# Fitting a nanobody to a carboxymuconolactone decarboxylase-like protein

The surface this nanobody covers is a patch of helices and the adjoining C-terminal tail of its target, a carboxymuconolactone decarboxylase-like domain-containing protein from Pseudomonadota. All structures and outcomes here are computed predictions, and none is an experimental measurement.

Target sequence: MDTRDLHDKGLKLRREIFGREAVEQRMNAFGAFGEPLQNMINTYAYGDVWSRSTLPLKTKSLAAIAMTAAIGRAAELRVHVNGALTNGCTAEEIREVLLLVALYCGIPAANEGHRIAHDVLRERGAA

Starting nanobody: QVQLQESGGGLVQPGGSLRLSCAASGFDFDLYIMSWVRQAPGEGREWVSYITSDKGKTYYARSVKGRFTIARDNVKNTLYLLMDSLKSDDTAVYYCARAILGINGKLKYNHWGQGTQVTVSS

Co-folded model of the target and the binder:
């Protein structure tokens, strides 16, 4: 499978997880300057890693929440909490992951993680 | 352990009223959309009503609008359906369900109660 096929496969999956509008907004956020990075994201993050079947999408989402919370990537944490809900994670499962973040990575990271996750959960429940 | 327990069903005459309750436990009730879905004998499940988490915006199927009222009590973790002007067509098992908004704008249900029978007959 060439890199163009991997790109198109990845973009399709990315849209399934996050929605066409949200993906379009992120892909266009920095215009032509950002295009090579967005191509790498579609091709390798979603076309390869997220498309592999050994871990279910749900499990990858929980792992992504833990890692982005631990390293303080608030914008990406918000993205992955949204993706986790689409991929079938519950608020309770997300909370359990953030408790592991508190234990292994520190309470300040977990506090920020709880705030971001709570905001996303309220948005997805407010309609 | 997530639990949804419906109650308040029963036999009622046409034109009568019933109040259904759904007691929720094992999760943060006020983070979820709560919904009533019914299933008549030999039919698929039919969405009846839902209420959003915080602001409590309500939505109704056309077949019940003006007759049914959905409400939630986030202190008691209880969902309600007040059913007025009941018709034989309302005979069904009524299920309580929790949901979130899906990315396509439709509800994504992730837990269901056992249901309560409502029978409207003369």
């Amino acid at each position: 499978m060439d890199t163009r096929d991997l790109h198109d496969k990845g973009l399709k999956l990315r849209r399934e997880i996050f929605g066409r509008e949200a993906v379009e907004q992120r892909m266009n956020a920095f215009g032509a300057f950002g295009e090579p990075l967005q191509n790498m994201i579609n091709t390798y993050a979603y076309g390869d890693v997220w498309s592999r079947s050994t871990l279910p999408l749900k499990t990858k989402s929980l792992a992504a929440i833990a890692m982005t919370a631990a390293i303080g990537r608030a914008a990406e944490l918000r993205v992955h909490v949204n993706g986790a809900l689409t991929n079938g994670c519950t608020a309770e499962e997300i909370r359990e992951v953030l408790l592991l973040v508190a234990l292994y990575c520190g309470i300040p990271a977990a506090n920020e993680g709880h705030r971001i996750a709570h905001d996303v959960l309220r948005e997805r429940g407010a309609a | 352990q997530v639990q949804l327990q419906e109650s308040g069903g029963g036999l009622v005459q046409p034109g009568g009223s019933l109040r259904l309750s759904c007691a929720a436990s094992g999760f943060d009730f006020d983070l979820y959309i709560m919904s009533w879905v019914r299933q008549a004998p030999g039919e698929g499940r039919e969405w009846v009503s839902y209420i959003t988490s915080d602001k409590g915006k309500t939505y109704y199927a056309r077949s019940v609008k003006g007759r049914f009222t959905i409400a939630r009590d986030n202190v008691k973790n209880t969902l309600y359906l007040l059913m007025d002007s009941l018709k034989s067509d309302d005979t069904a098992v009524y299920y309580c369900a929790r949901a979130i908004l899906g990315i396509n704008g439709k509800l994504k249900y992730n837990h269901w109660g056992q249901g309560t029978q409502v029978t409207v007959s003369s």

Numbering is sequential along each chain, with no antibody scheme. Each step makes replacements in the reference, the best nanobody so far, and is compared with it.

## Step 1

What happens when L101R puts arginine in the nanobody's CDR3 loop?

Result: A predicted gain, and L101R enters the reference. Leu101 hydrogen-bonds through its backbone to target Arg124 and rests against target Ala127. Arg101 keeps part of that bonding and adds a hydrogen bond to the Ala127 backbone. A long, positive side chain plausibly suits the target's chain end.

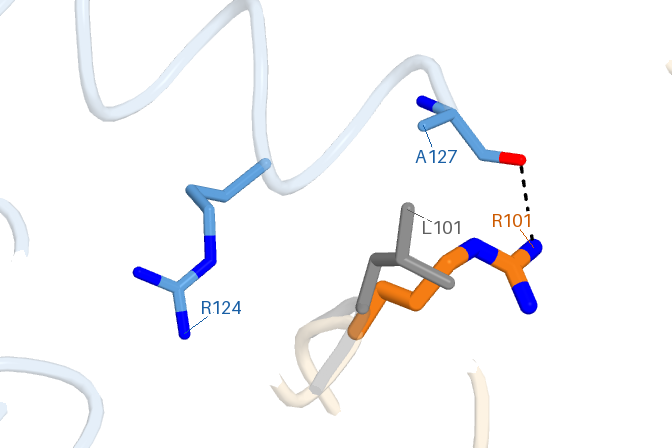
L101R beside target Arg124 and Ala127, with the old side chain gray, the new one orange and target residues blue. Here and below, any dashes link polar atoms that lie close in one sampled model; the text follows the consensus of the predictions, so the two can differ.

## Step 2

How does N104E, adding a negative charge to CDR3, fare?

Result: The prediction is essentially unchanged, so the reference stays. Asn104 has no lasting partner, and Glu104 only grazes target Gly19 and Arg20, suggesting a peripheral position. Elsewhere, binder Arg101 settles against target Arg124, while binder Leu31 and Ser53 lose contact with target Leu121 and Ala126, respectively.

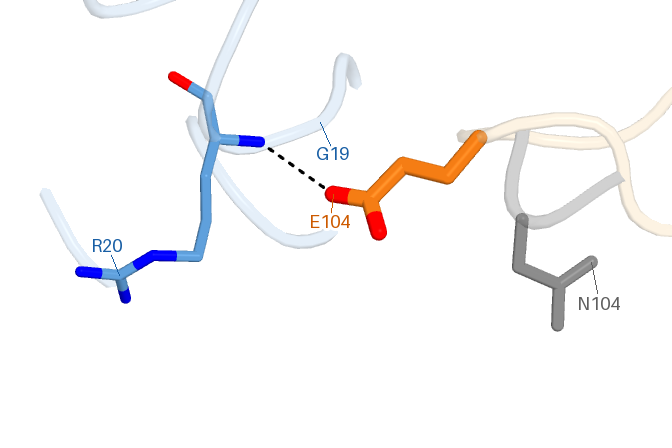
N104E with target Gly19 and Arg20.

## Step 3

What does the short, branched valine of R101V do in CDR3?

Result: It underperforms badly in silico. Arg101 hydrogen-bonds to target Arg124 and Ala127, whereas the valine variant cannot be placed reliably. Since leucine is tolerated, shorter reach or branching beside the backbone may matter more than lost charge.

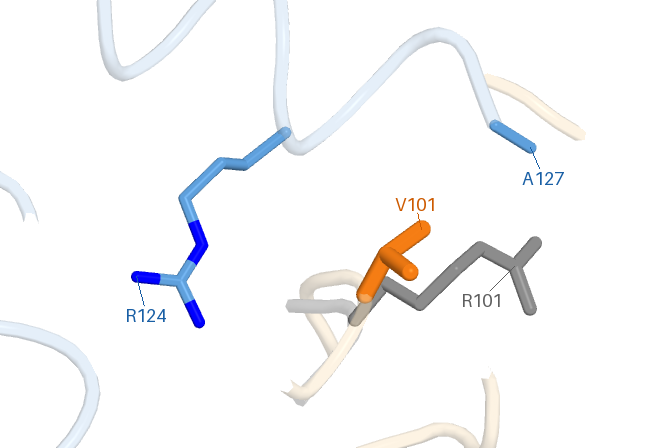
R101V with target Arg124 and Ala127.

## Step 4

How does CDR2 respond to T52H?

Result: The predicted loss is large. Thr52 lightly brushes the target's tail from Gly125 to Ala127, and with histidine no dependable binding arrangement emerges. The ring may need more room than the tail leaves.

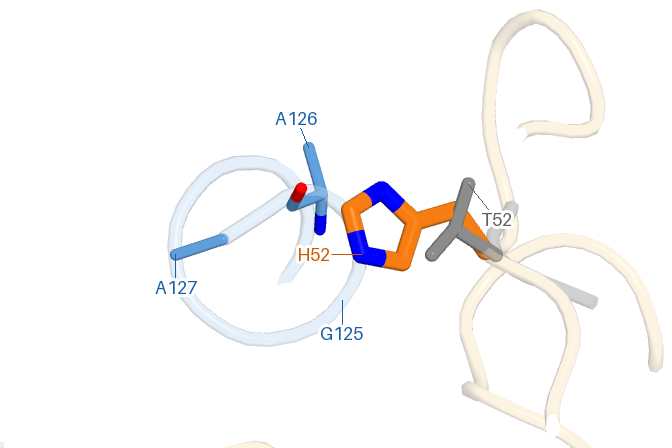
T52H with target Gly125, Ala126 and Ala127.

## Step 5

What follows from N110K, late in CDR3?

Result: This variant falls far below the reference in silico. Asn110 lies against target Thr90, but with lysine the nanobody's position becomes uncertain. A longer, charged side chain may fit poorly beside this target loop.

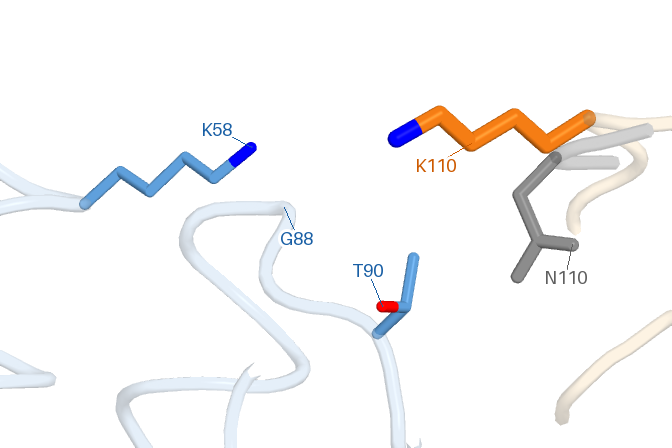
N110K with target Lys58, Gly88 and Thr90.

## Step 6

What comes of combining T52R in CDR2 with N104E and K108Y in CDR3?

Result: A large predicted loss. In the reference, Thr52 skims the target's tail, Asn104 is free, and Lys108 hydrogen-bonds to the backbone of target Thr86. The variant forms no convincing complex. Bulk at position 52 is a suspect, given step 4, but its effect is not isolated.

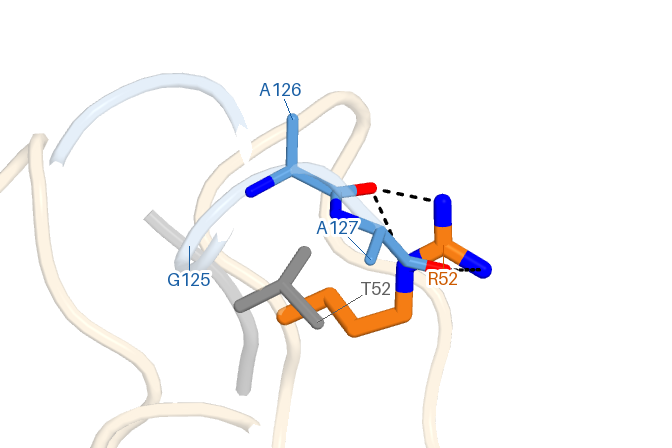
T52R with target Gly125, Ala126 and Ala127.

## Step 7

How does D54H in CDR2 compare?

Result: It comes out about level in silico and is not kept. Asp54 touches target Ala126, whereas His54 leans on target Arg122 and hydrogen-bonds to it. Binder Leu31 also loses target His118, so the new and lost contacts may cancel.

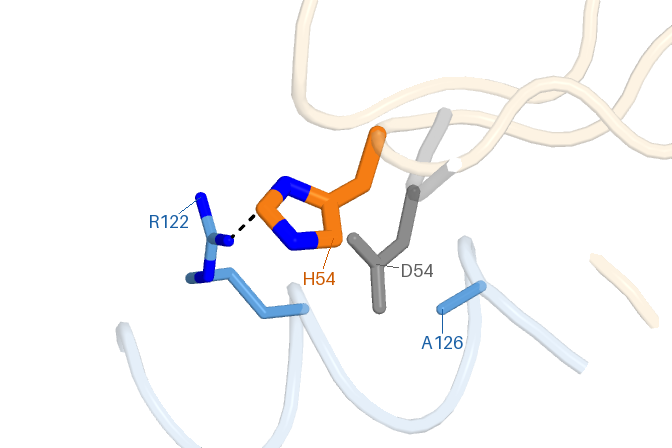
D54H with target Arg122 and Ala126.

## Step 8

What does N110S do in CDR3?

Result: Serine outperforms asparagine in silico and joins the reference. Ser110 touches target Thr90 more lightly than Asn110 does. Binder Val2, Leu31 and Thr52 pick up target Glu92, Arg122 and Ala127, respectively, while binder Tyr32 loses its hydrogen bonds to target Ala91 and Glu92. A small side chain may let the nanobody settle differently, which also fits the lysine result.

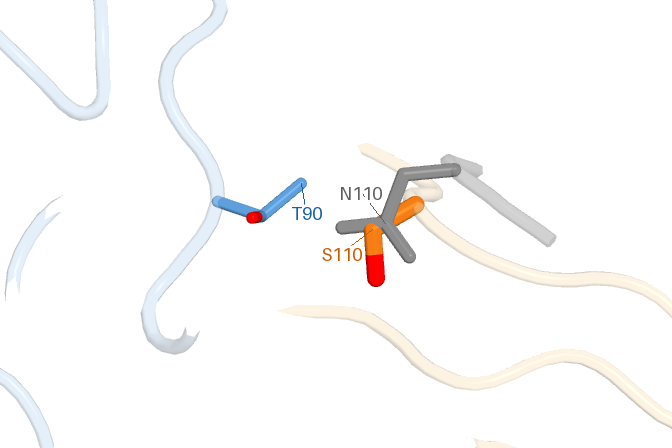
N110S with target Thr90.

## Step 9

How do G26R and L31Q in CDR1 fare alongside T52F in CDR2?

Result: Together they bring a steep predicted loss. In the reference, Gly26 grazes target Glu92, Leu31 meets target His118 and Arg122, and Thr52 meets target Ala127. The variant has no reliable placement. Lost nonpolar contact or crowding at the tail could contribute, but the causes cannot be separated.

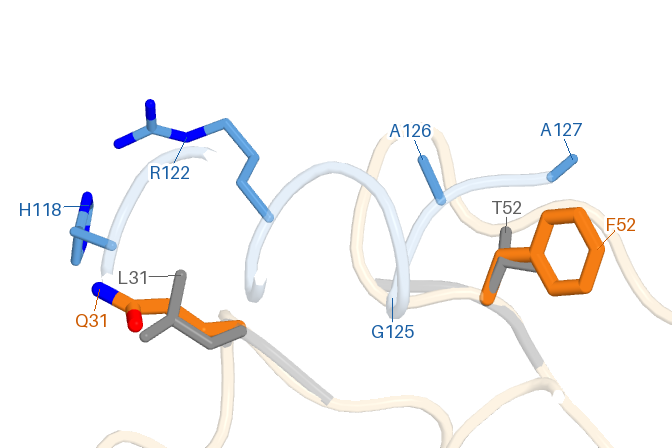
L31Q and T52F laid onto the earlier design's pose, with target His118, Arg122 and Gly125 to Ala127.

## Step 10

What happens with I33V in CDR1 plus N104E and K108Y in CDR3?

Result: The trio gives a predicted gain, and all three are carried forward. Val33 preserves isoleucine's contact with target Gly125, and position 104 still lacks a stable partner. Lys108 lies against target Thr86, while Tyr108 also covers target Leu85.

An aromatic ring on leucine is a plausible benefit, though no variant isolates it. Step 6 shares both CDR3 replacements, which adds to the suspicion of T52R there.

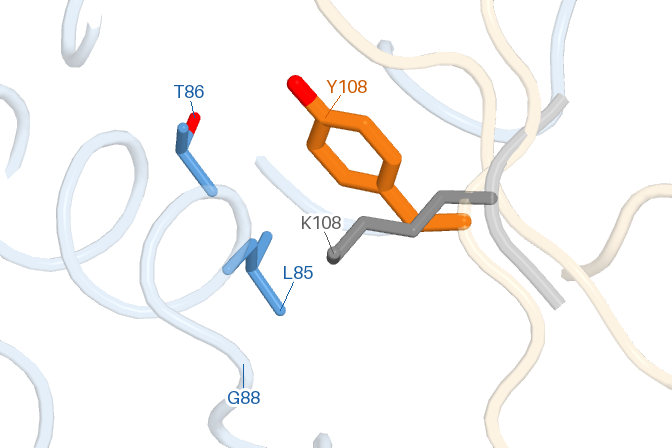
K108Y with target Leu85, Thr86 and Gly88.

## Step 11

What is the effect of Y32W, K57Y and R101N, one in each CDR?

Result: The combination underperforms severely in silico. In the reference, Tyr32 skims target Ala91, Leu121 and Gly125, Lys57 touches target Ala127, and Arg101 hydrogen-bonds to target Arg124. No trustworthy complex emerges for the variant. Shortening residue 101 may hurt, but so may either new ring.

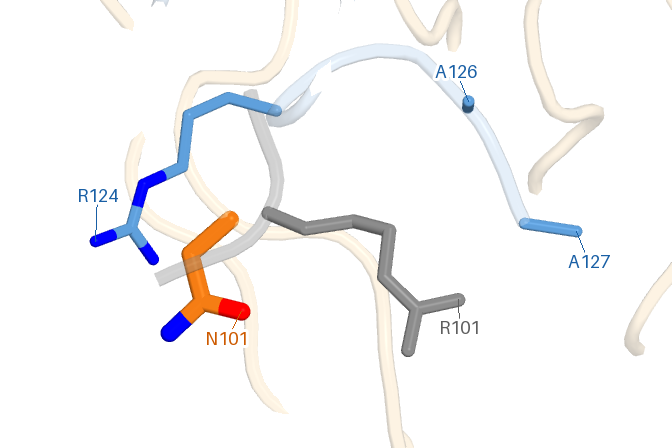
R101N laid onto the earlier design's pose, with target Arg124, Ala126 and Ala127.

## Step 12

What if R101G removes this CDR3 side chain altogether?

Result: A large predicted loss follows. Arg101 rests on target Arg124 and bonds to it through the backbone. Glycine could make those bonds in principle, yet the variant finds no settled position. The side chain probably supplies contact surface and helps hold the loop's shape.

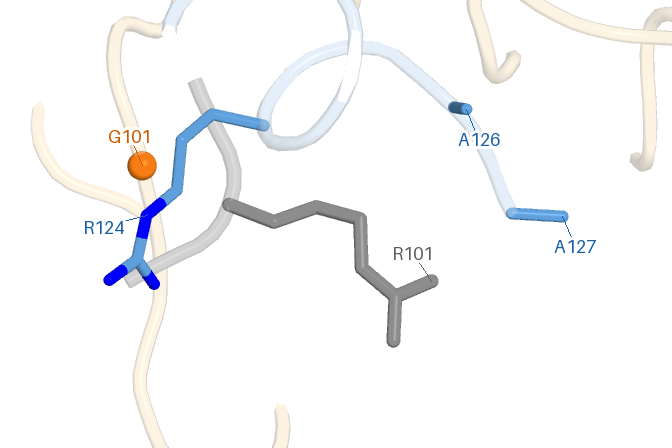
R101G laid onto the earlier design's pose, with target Arg124, Ala126 and Ala127.

## Step 13

How does S53T, adding a methyl group in CDR2, turn out?

Result: It underperforms by a wide margin in silico. Thr53 retains serine's hydrogen bonds and close contact with target Gly125. However, binder Leu31 loses target Leu121, binder Thr52 loses target Ala126, and binder Asp54 loses its bond to the backbone of target Ala127. The methyl may nudge the surrounding interface out of register.

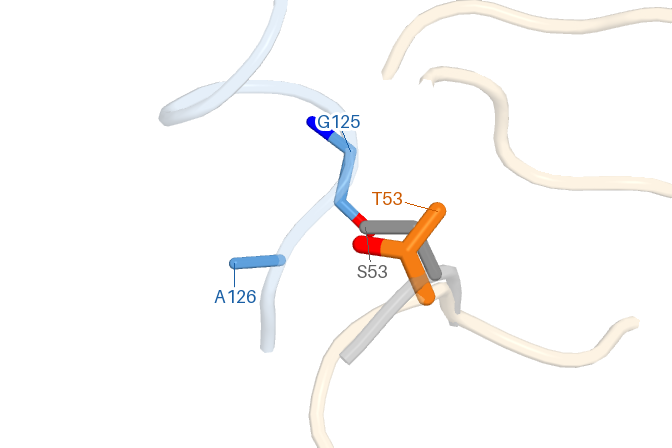
S53T with target Gly125 and Ala126.

## Step 14

What do Y32I, T52F and H111T do across the three CDRs?

Result: They produce a heavy predicted loss. Tyr32 makes only glancing contact, Thr52 lies along target Ala126 and Ala127, and His111 sits against target Thr90. The variant's binding geometry is unresolved. Bulk at position 52 again accompanies a loss, though the other replacements may contribute.

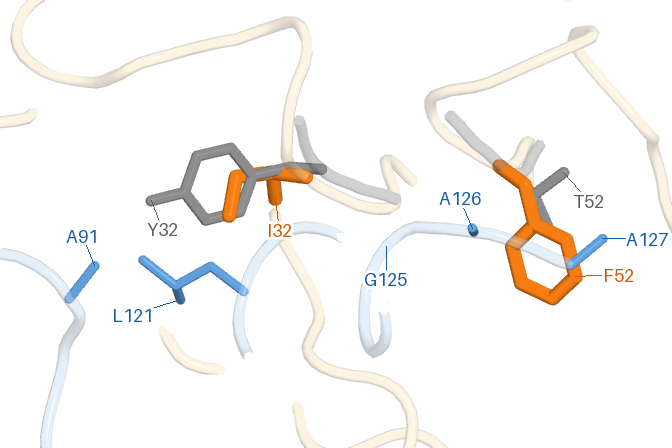
T52F and Y32I with target Ala91, Leu121 and Gly125 to Ala127.

## Step 15

How do S53Q and D54W in CDR2 perform with I103H in CDR3?

Result: The variant greatly underperforms in silico. Ser53 and Asp54 hydrogen-bond to the backbone of the target's tail, and Ile103 covers target Phe18 and Gly19. With all three replaced, no credible placement remains. Step 13 hints that glutamine is too large at position 53, but no single cause is established.

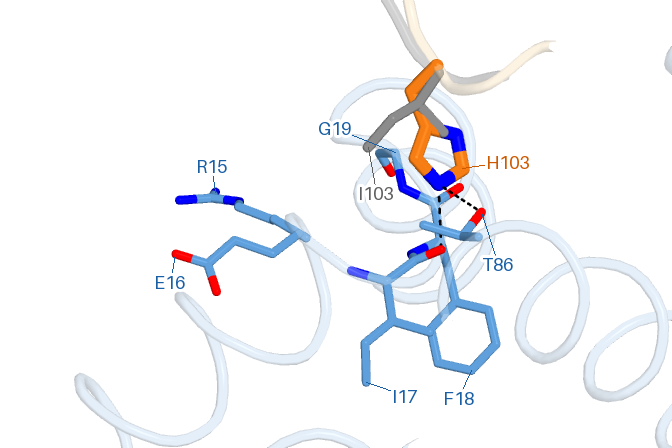
I103H with target Arg15 to Gly19 and Thr86.

## Step 16

What does D54S change in CDR2?

Result: There is a predicted loss. Asp54 touches target Ala126 and bonds to the Ala127 backbone, whereas Ser54 holds no lasting contact. Binder Thr52 also loses target Ala126. Serine may be too short to reach a partner, unlike aspartate or histidine.

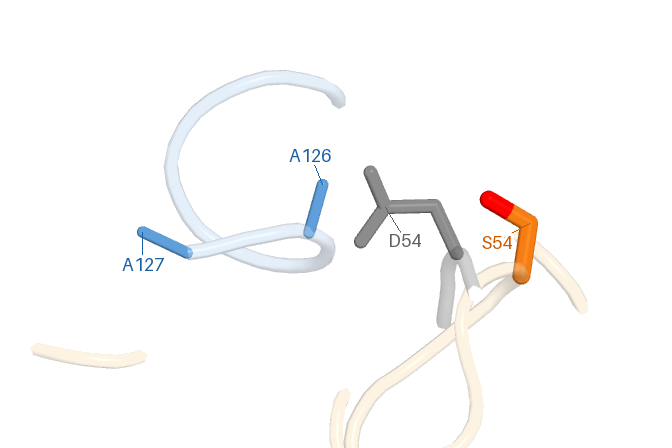
D54S with target Ala126 and Ala127.

## Step 17

How does D54Y fare at the same CDR2 position?

Result: Tyrosine brings a large predicted loss. Asp54's hold on target Ala126 and Ala127 gives way to an uncertain complex. Histidine is tolerated in an earlier reference, so tyrosine's greater size may be the obstacle, though no contacts confirm this.

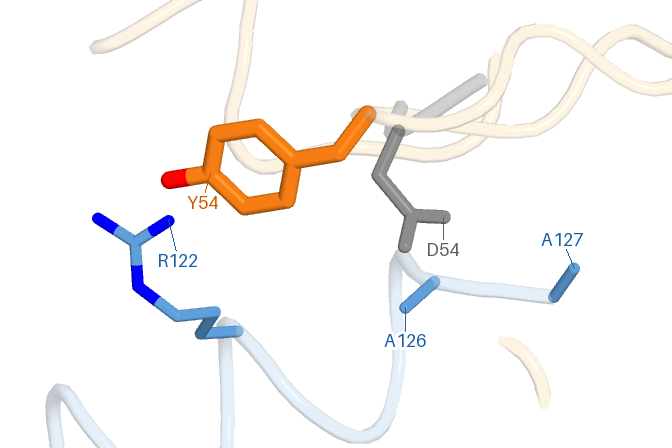
D54Y laid onto the earlier design's pose, with target Arg122, Ala126 and Ala127.

## The best design

The last reference carries I33V, L101R, N104E, K108Y and N110S. It far outperforms the starting nanobody in silico, and its interface is predicted with confidence.

Final sequence: QVQLQESGGGLVQPGGSLRLSCAASGFDFDLYVMSWVRQAPGEGREWVSYITSDKGKTYYARSVKGRFTIARDNVKNTLYLLMDSLKSDDTAVYYCARAIRGIEGKLYYSHWGQGTQVTVSS

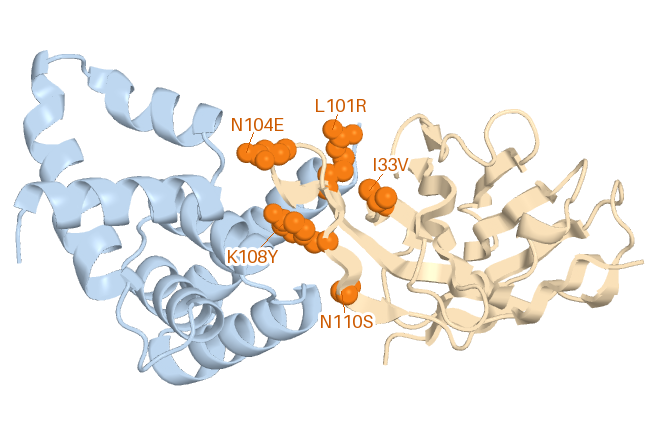
The whole final complex, with the target pale blue, the binder pale orange and side chains that differ from the start as orange spheres.

## What this target wants from a binder

The predictions favor a close grip on the end of the target's last helix and its tail. Binder Ser53 and Asp54 bond to the backbones of target Gly125 and Ala127, with Val33, Thr52 and Lys57 of the binder alongside. Small side chains appear to suit positions 52 and 53, and a medium polar one suits 54. At position 101, whose backbone holds target Arg124, arginine is the best residue tried.

Around this grip, the models favor nonpolar contact: binder Leu31 against target His118, Leu121 and Arg122, binder Ile103 against target Phe18, and binder Ile100 and Tyr108 against target Leu85. Binder Arg98, never varied, forms a salt bridge with target Glu92. Beside target Thr90, where binder His111 also rests, a small serine is preferred at position 110.

The predictions argue against bulk at binder position 52, even an extra methyl at 53, serine or tyrosine at 54, valine or glycine at 101, and lysine at 110.